# Designing a nanobody against SigJ

The target is the ECF RNA polymerase sigma factor SigJ from Streptomyces, possibly a single domain of it.

Target sequence: MSKVEEFEELRPLLFSIAYRILGSVGEAEDAVQETWLRFDTSATRPVSAKGFLSATVTRIAIDVLRSARVRREKYVGPCCPSRS

Starting nanobody (both chains are numbered sequentially): QVQLVESGGGLVQAGGSLRLSCAASGYISSIYAMGWYRQAPGKERELVAGIVTKNGNTYYADSVKGRFTISRDNAKNTVYLQMNSLKPEDTAVYYCAAKDRRNLLFSYWGQGTQVTVSS

Predicted structure:
Amino acid sequence: MSKVEEFEELRPLLFSIAYRILGSVGEAEDAVQETWLRFDTSATRPVSAKGFLSATVTRIAIDVLRSARVRREKYVGPCCPSRS
Amino acid sequence: QVQLVESGGGLVQAGGSLRLSCAASGYISSIYAMGWYRQAPGKERELVAGIVTKNGNTYYADSVKGRFTISRDNAKNTVYLQMNSLKPEDTAVYYCAAKDRRNLLFSYWGQGTQVTVSS
Repeated sequence: MSKVEEFEELRPLLFSIAYRILGSVGEAEDAVQETWLRFDTSATRPVSAKGFLSATVTRIAIDVLRSARVRREKYVGPCCPSRS
Repeated sequence: QVQLVESGGGLVQAGGSLRLSCAASGYISSIYAMGWYRQAPGKERELVAGIVTKNGNTYYADSVKGRFTISRDNAKNTVYLQMNSLKPEDTAVYYCAAKDRRNLLFSYWGQGTQVTVSS
């Protein structure tokens, strides 16, 4: 089974994991795409593709949440662009 | 409808450095990720580095990790590959590639630039 085929079989699971964390279809789709990029650059096939990909998409989704919180904290600081 | 133009390839001695550039034009707002592939004679094309345009996250093949750095200049829509500590096995044609959000696979390709590392 190719890397692409293996990923496509797991894609619905990865989307559901990301969506549960992010609550946004667009952000969840982006997390799945970024997970593919991480998987595609890996030279070694993991023992469990499901385990590796589930952990990877989870980490990416959490980083998205943390980045959004950081951006909002910067916004609230010396600058107030939210009035627009 | 995205055009990619690479530059910066050439001949360099082992241990040396080289910087590749890839300028993107056309419908670049649809690009989700850009990256660099390489293909050595008789070998399969491999993705060596990728960058997600929205968040700037980077990904590297294990064979180049710590030696190559991908970066993006958003104002110029240009992606760079800084290649340090070059080895003869890095000799290949390097291709800039891009993908939009809807595609799993890279679908836009440059013409390629030759990188040759002499021992």

All structures and binding outcomes here are predictions from a modeled interface, not measurements.

## Candidate 1

The edit is L to E at position 104. This CDR3 leucine rests against target F7, E8 and W36, and its backbone hydrogen-bonds to W36. Would glutamate be expected to raise or lower binding relative to the starting design, our baseline?

Result: Lower it sharply, most likely. No reliable pose emerges. A negative charge probably suits neither the aromatic rings nor the acidic E8.

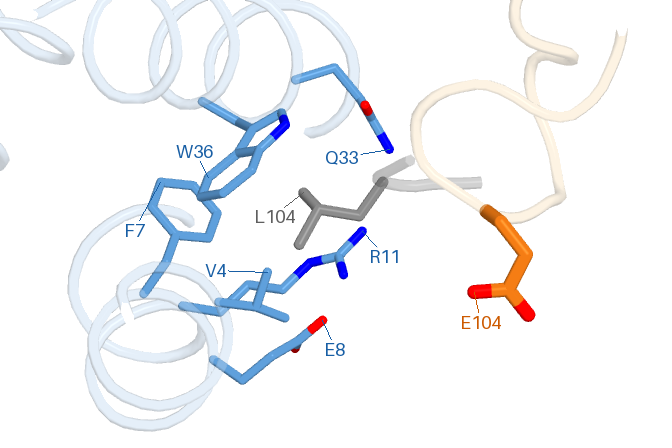
L to E at position 104, laid onto the earlier pose, with the old side chain gray, the new one orange and target V4, F7, E8, R11, Q33 and W36 blue. Only one of the repeated predictions is pictured each time, with dashes for its possible hydrogen bonds; the text counts only contacts that most of the models share.

## Candidate 2

The edits are Y to R at position 32 (CDR1) and R to P at position 101 (CDR3). Binder Y32 touches target D30 and Q33 and hydrogen-bonds to the D30 backbone. Binder R101 salt-bridges to D30, and its backbone bonds to Q33. After these edits, how well is the nanobody predicted to bind?

Result: Probably less well than before. Its placement is uncertain. Proline cannot keep the salt bridge, but either edit could be responsible.

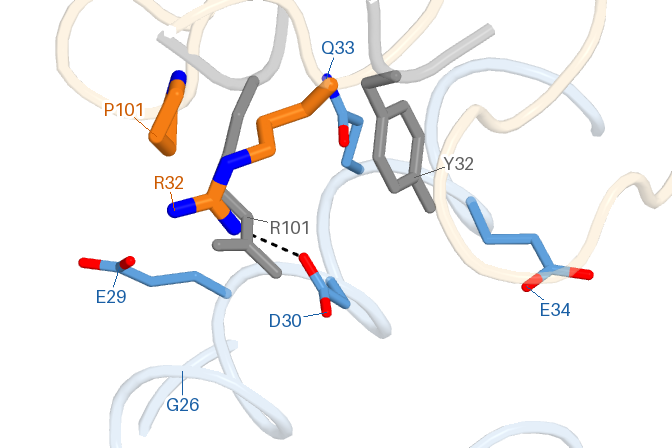
Y to R at position 32 and R to P at position 101, with target G26, E29, D30, Q33 and E34.

## Candidate 3

The edit is L to P at position 104, replacing the leucine that lies against target F7, E8 and W36. Does proline undermine what the baseline does well?

Result: Yes, it undermines predicted binding. The backbone bond to W36 survives, and binder K65 no longer sits near the like-charged target R38. The side-chain packing disappears, however, which is the likely cost.

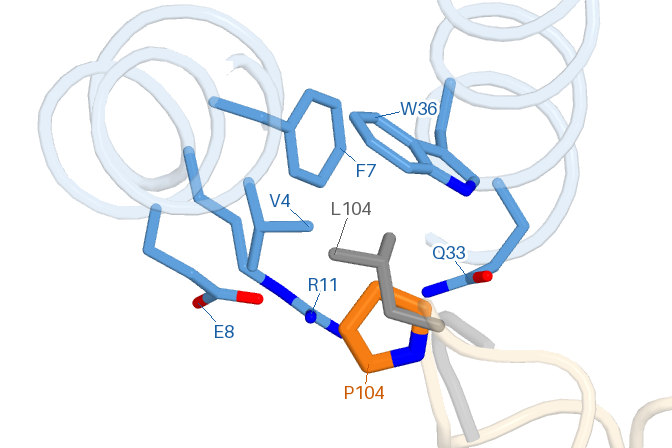
L to P at position 104, with target F7, E8 and W36.

## Candidate 4

The edit is N to F at position 55, where CDR2 hydrogen-bonds to target E34. Which better describes this candidate: a stronger predicted binder than the baseline, or a weaker one?

Result: A much weaker one, with no dependable pose. Phenylalanine cannot supply that hydrogen bond, and its greasy ring is probably a poor neighbor for a carboxylate.

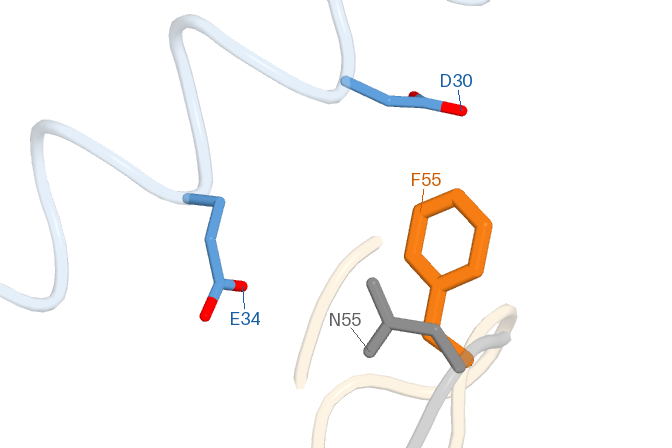
N to F at position 55, with target D30 and E34.

## Candidate 5

The edit is N to K at position 57. This CDR2 asparagine both touches and hydrogen-bonds to target E34. Would lysine be expected to raise or lower binding?

Result: Lower it, most likely. Lysine forms a salt bridge with E34, and binder L105 gains contact with target V4. The charge pair may not repay the loss of asparagine's close fit.

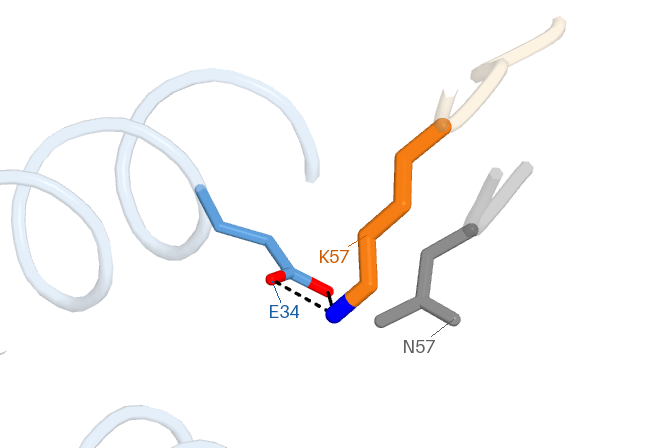
N to K at position 57, with target E34.

## Candidate 6

The edit is T to A at position 58, a CDR2 residue with no lasting contact with the target. How well is the nanobody predicted to bind afterward?

Result: Probably better than before, and this becomes the baseline. Alanine makes no consistent contact either, but neighboring binder Y59 now reaches target T41. The effect seems indirect, perhaps because a smaller side chain lets the strand settle differently.

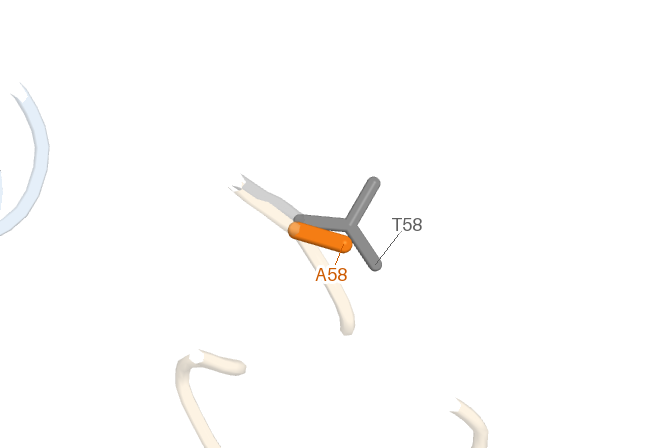
T to A at position 58, with no target residue near enough to draw.

## Candidate 7

The edit is L to I at position 104, swapping the leucine against target F7, E8 and W36 for its isomer. Does this undermine the baseline's modeled grip?

Result: Yes, it does. Isoleucine keeps F7, W36 and the backbone bond but loses E8. Branching closer to the backbone seems to fit this surface less well.

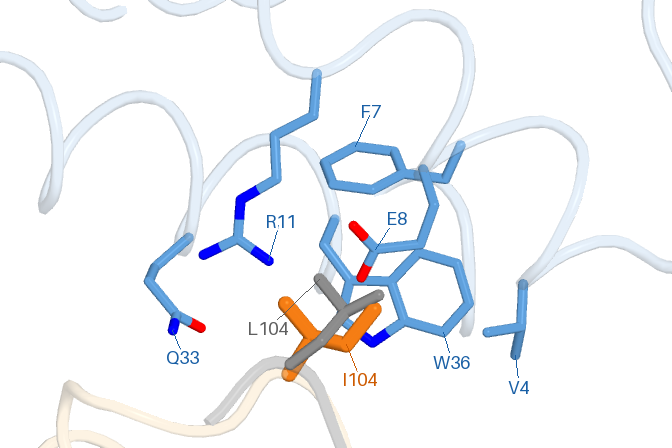
L to I at position 104, with target F7, E8 and W36.

## Candidate 8

The edit is K to H at position 99, where CDR3 hydrogen-bonds to target Q33. Should we expect a stronger binder than the baseline, or a weaker one?

Result: A far weaker one, by prediction. Histidine finds no stable partner. Hydrogen bonds also vanish between binder Y32 and the target E34 backbone, and between the binder L104 backbone and target W36, suggesting a disturbance beyond the edited site.

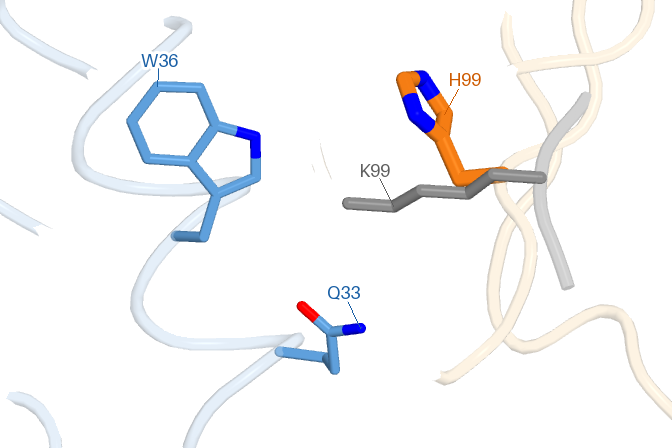
K to H at position 99, with target Q33 and W36.

## Candidate 9

The edits are Y to H at position 32 and V to K at position 52 (CDR2). Binder Y32 touches target D30 and Q33 and bonds to the backbones of D30 and E34, while binder V52 leans on E34. Would the pair be expected to raise or lower binding?

Result: Lower it greatly, most likely. The complex has no convincing arrangement. Both replacements are more polar and may spoil close packing, though their effects cannot be separated.

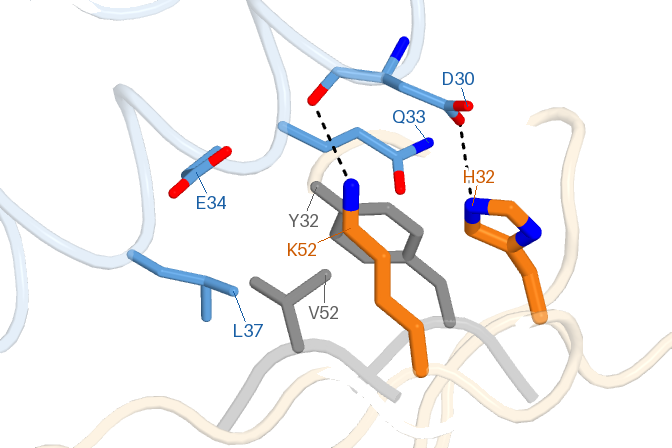
Y to H at position 32 and V to K at position 52, with target D30, Q33, E34 and L37.

## Candidate 10

The edit is Y to E at position 59. This CDR2 tyrosine hydrogen-bonds to target E34 and lies across E34, L37, R38 and T41. How well is the edited nanobody predicted to bind?

Result: Probably far less well, and its position is unresolved. Glutamate presumably gives up the ring's broad contact while bringing a like charge toward E34.

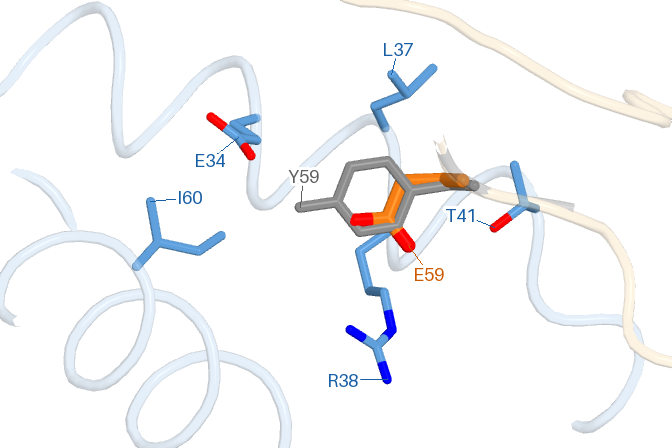
Y to E at position 59, with target E34, L37, R38, T41 and I60.

## Candidate 11

The edits are K to Y at position 99 and L to Y at position 105, both in CDR3. The lysine bonds to target Q33, and the leucine only grazes target V4 and W36. Do they undermine what the baseline does well?

Result: Yes, predicted binding falls. Binder Y99 meets target W36 and L37, while binder Y105 touches target V4, E8 and W36 and hydrogen-bonds to E8. Despite further gains elsewhere, binder R101, L104 and F106 lose target G26, E8 and L37, respectively. Together the rings may displace better contacts than they add.

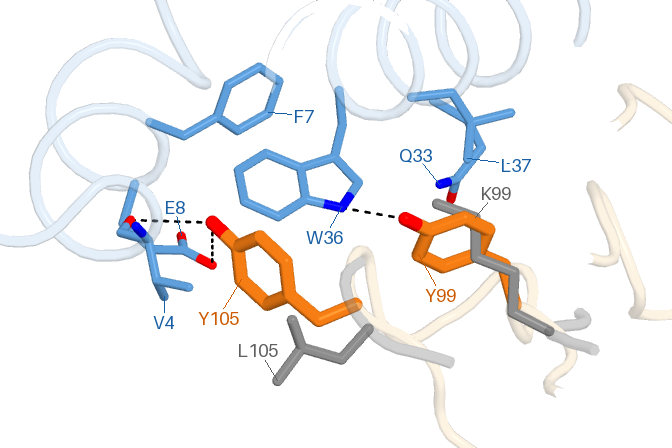
K to Y at position 99 and L to Y at position 105, with target V4, E8, Q33, W36 and L37.

## Candidate 12

The edit is L to V at position 104, shortening the side chain that meets target F7, E8 and W36. Is this a stronger predicted binder than the baseline, or a weaker one?

Result: A weaker one. Valine keeps the same partners and the backbone bond, so the contacts alone do not explain the drop. It may fill the space less completely.

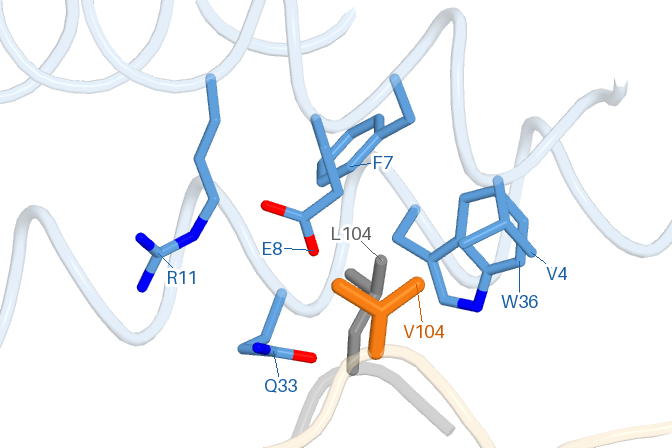
L to V at position 104, with target F7, E8 and W36.

## Candidate 13

The edit is L to H at position 104, putting a polar ring where leucine meets target F7, E8 and W36. Would that be expected to raise or lower binding?

Result: Lower it steeply, most likely. Histidine instead touches and hydrogen-bonds to target R11, and binder Y37 gains a bond to target D40. These polar links apparently cannot replace leucine's packing and its backbone bond to W36.

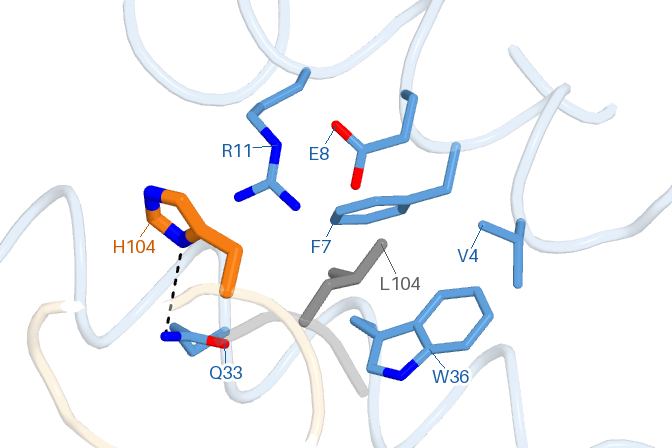
L to H at position 104, with target F7, E8, R11 and W36.

## Candidate 14

The edits are N to Q at position 55 and R to L at position 101. Binder N55 bonds to target E34. Binder R101 salt-bridges to target D30 and has hydrogen bonds with G26 and Q33. How well is this candidate predicted to bind?

Result: Probably much less well than the baseline, with no trustworthy pose. Leucine forfeits the salt bridge and glutamine may overreach E34, but neither edit is tested alone.

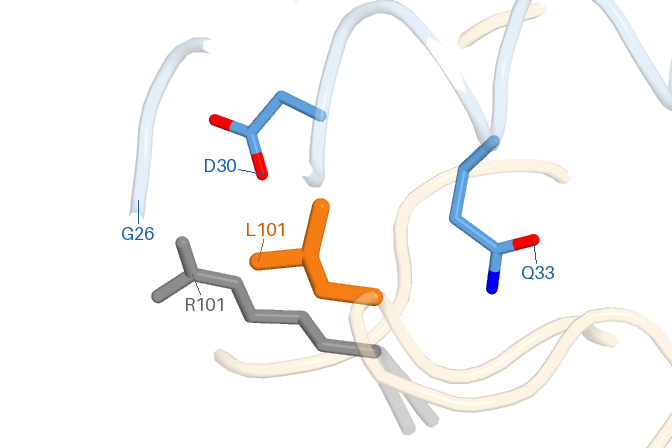
R to L at position 101, with target G26, D30 and Q33.

## Candidate 15

The edits are V to I at position 52 and L to G at position 105. The valine sits against target E34, and the leucine brushes target V4 and W36. Does the pair undermine the baseline's predicted binding?

Result: Yes, severely. No clear docking emerges. Isoleucine might crowd E34, or glycine might loosen CDR3.

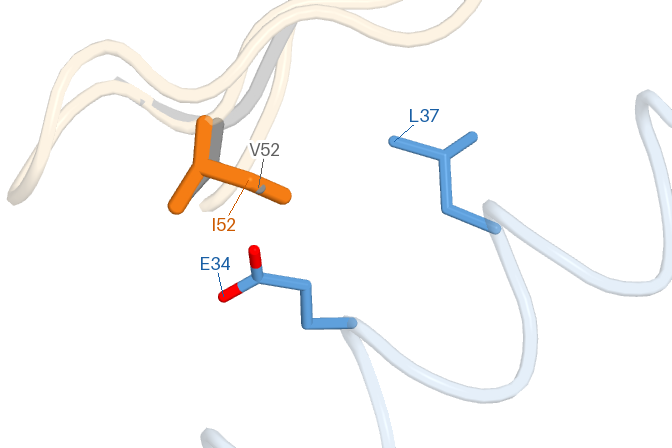
V to I at position 52, with target E34 and L37.

## Candidate 16

The edit is A to Y at position 33, where a CDR1 alanine just reaches target L37. Which fits the prediction: a stronger binder than the baseline, or a weaker one?

Result: A much weaker one, which cannot be placed with confidence. A light contact need not mean spare room, and tyrosine is probably too bulky here.

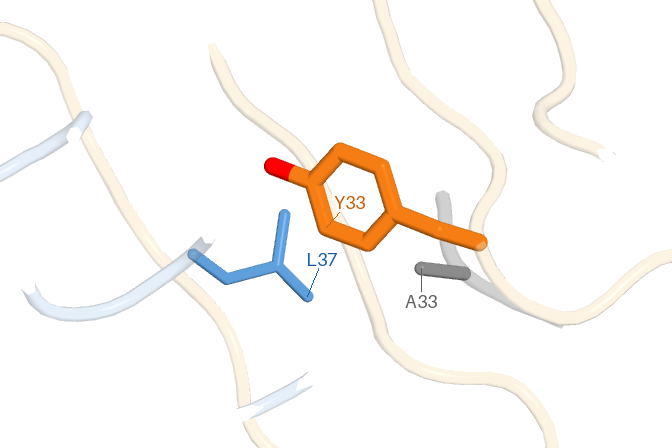
A to Y at position 33, with target L37.

## Candidate 17

The edit is Y to F at position 32. The tyrosine rests on target D30 and Q33 and hydrogen-bonds to the backbones of D30 and E34. Would removing its hydroxyl be expected to raise or lower binding?

Result: Raise it, most likely, and the edit joins A58 in the baseline. Phenylalanine loses those bonds but packs against E34 as well as D30 and Q33. Stripping water from the hydroxyl may cost more than its bonds return.

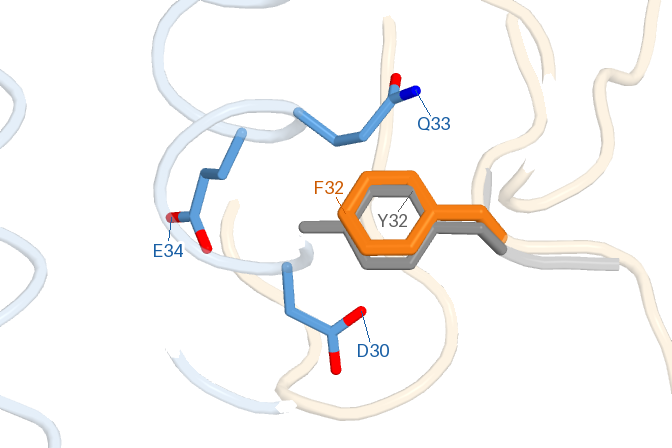
Y to F at position 32, with target D30, Q33 and E34.

## Candidate 18

The edits are K to L at position 99 and R to G at position 102, both in CDR3. The lysine hydrogen-bonds to target Q33, which the arginine only skims. How well is the nanobody predicted to bind afterward?

Result: Probably better than before, and both edits are kept. Binder L99 lightly touches target Q33 and W36, while the backbone of binder G102 bonds to target R11 and Q33. A backbone bond to Q33 also passes from binder R101 to D100. The loop may now sit more snugly, though neither edit can be credited alone.

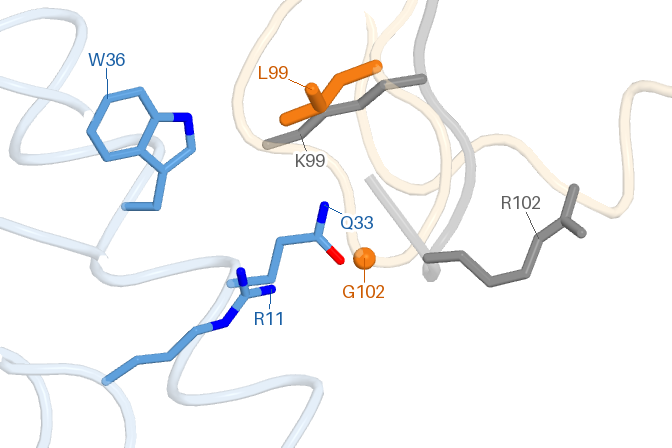
K to L at position 99 and R to G at position 102, with target R11, Q33 and W36.

## What SigJ wants from a binder

Candidate 18 is the best design, carrying F32, A58, L99 and G102. Its interface is confidently modeled, and its predicted binding is far better than that of the start.

Final sequence: QVQLVESGGGLVQAGGSLRLSCAASGYISSIFAMGWYRQAPGKERELVAGIVTKNGNAYYADSVKGRFTISRDNAKNTVYLQMNSLKPEDTAVYYCAALDRGNLLFSYWGQGTQVTVSS

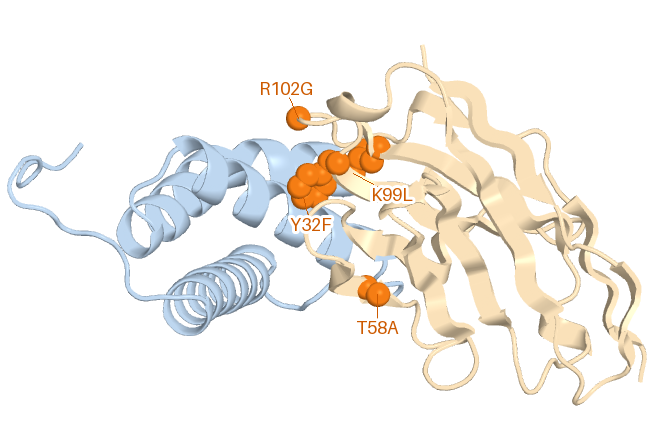
The final complex, with the target pale blue, the binder pale orange and side chains that differ from the start as orange spheres.

The predictions favor leucine at binder position 104, against target V4, F7, E8 and W36. Isoleucine, valine and proline do worse there, and glutamate and histidine far worse.

Around target E34, they favor keeping binder V52, the short amides N55 and N57, and the broad ring of Y59, with alanine at position 58. Near target D30, they favor a plain aromatic ring at position 32, and the best design retains salt bridges from binder K54 and R101. Target Q33 is met by the CDR3 backbone, with L99 and G102 favored as a pair.

The predictions argue against bulky rings at binder positions 33 and 55, lysine at 57, glutamate at 59 and histidine at 99. Overall, they appear to reward close fit and backbone hydrogen bonds over added charge or size.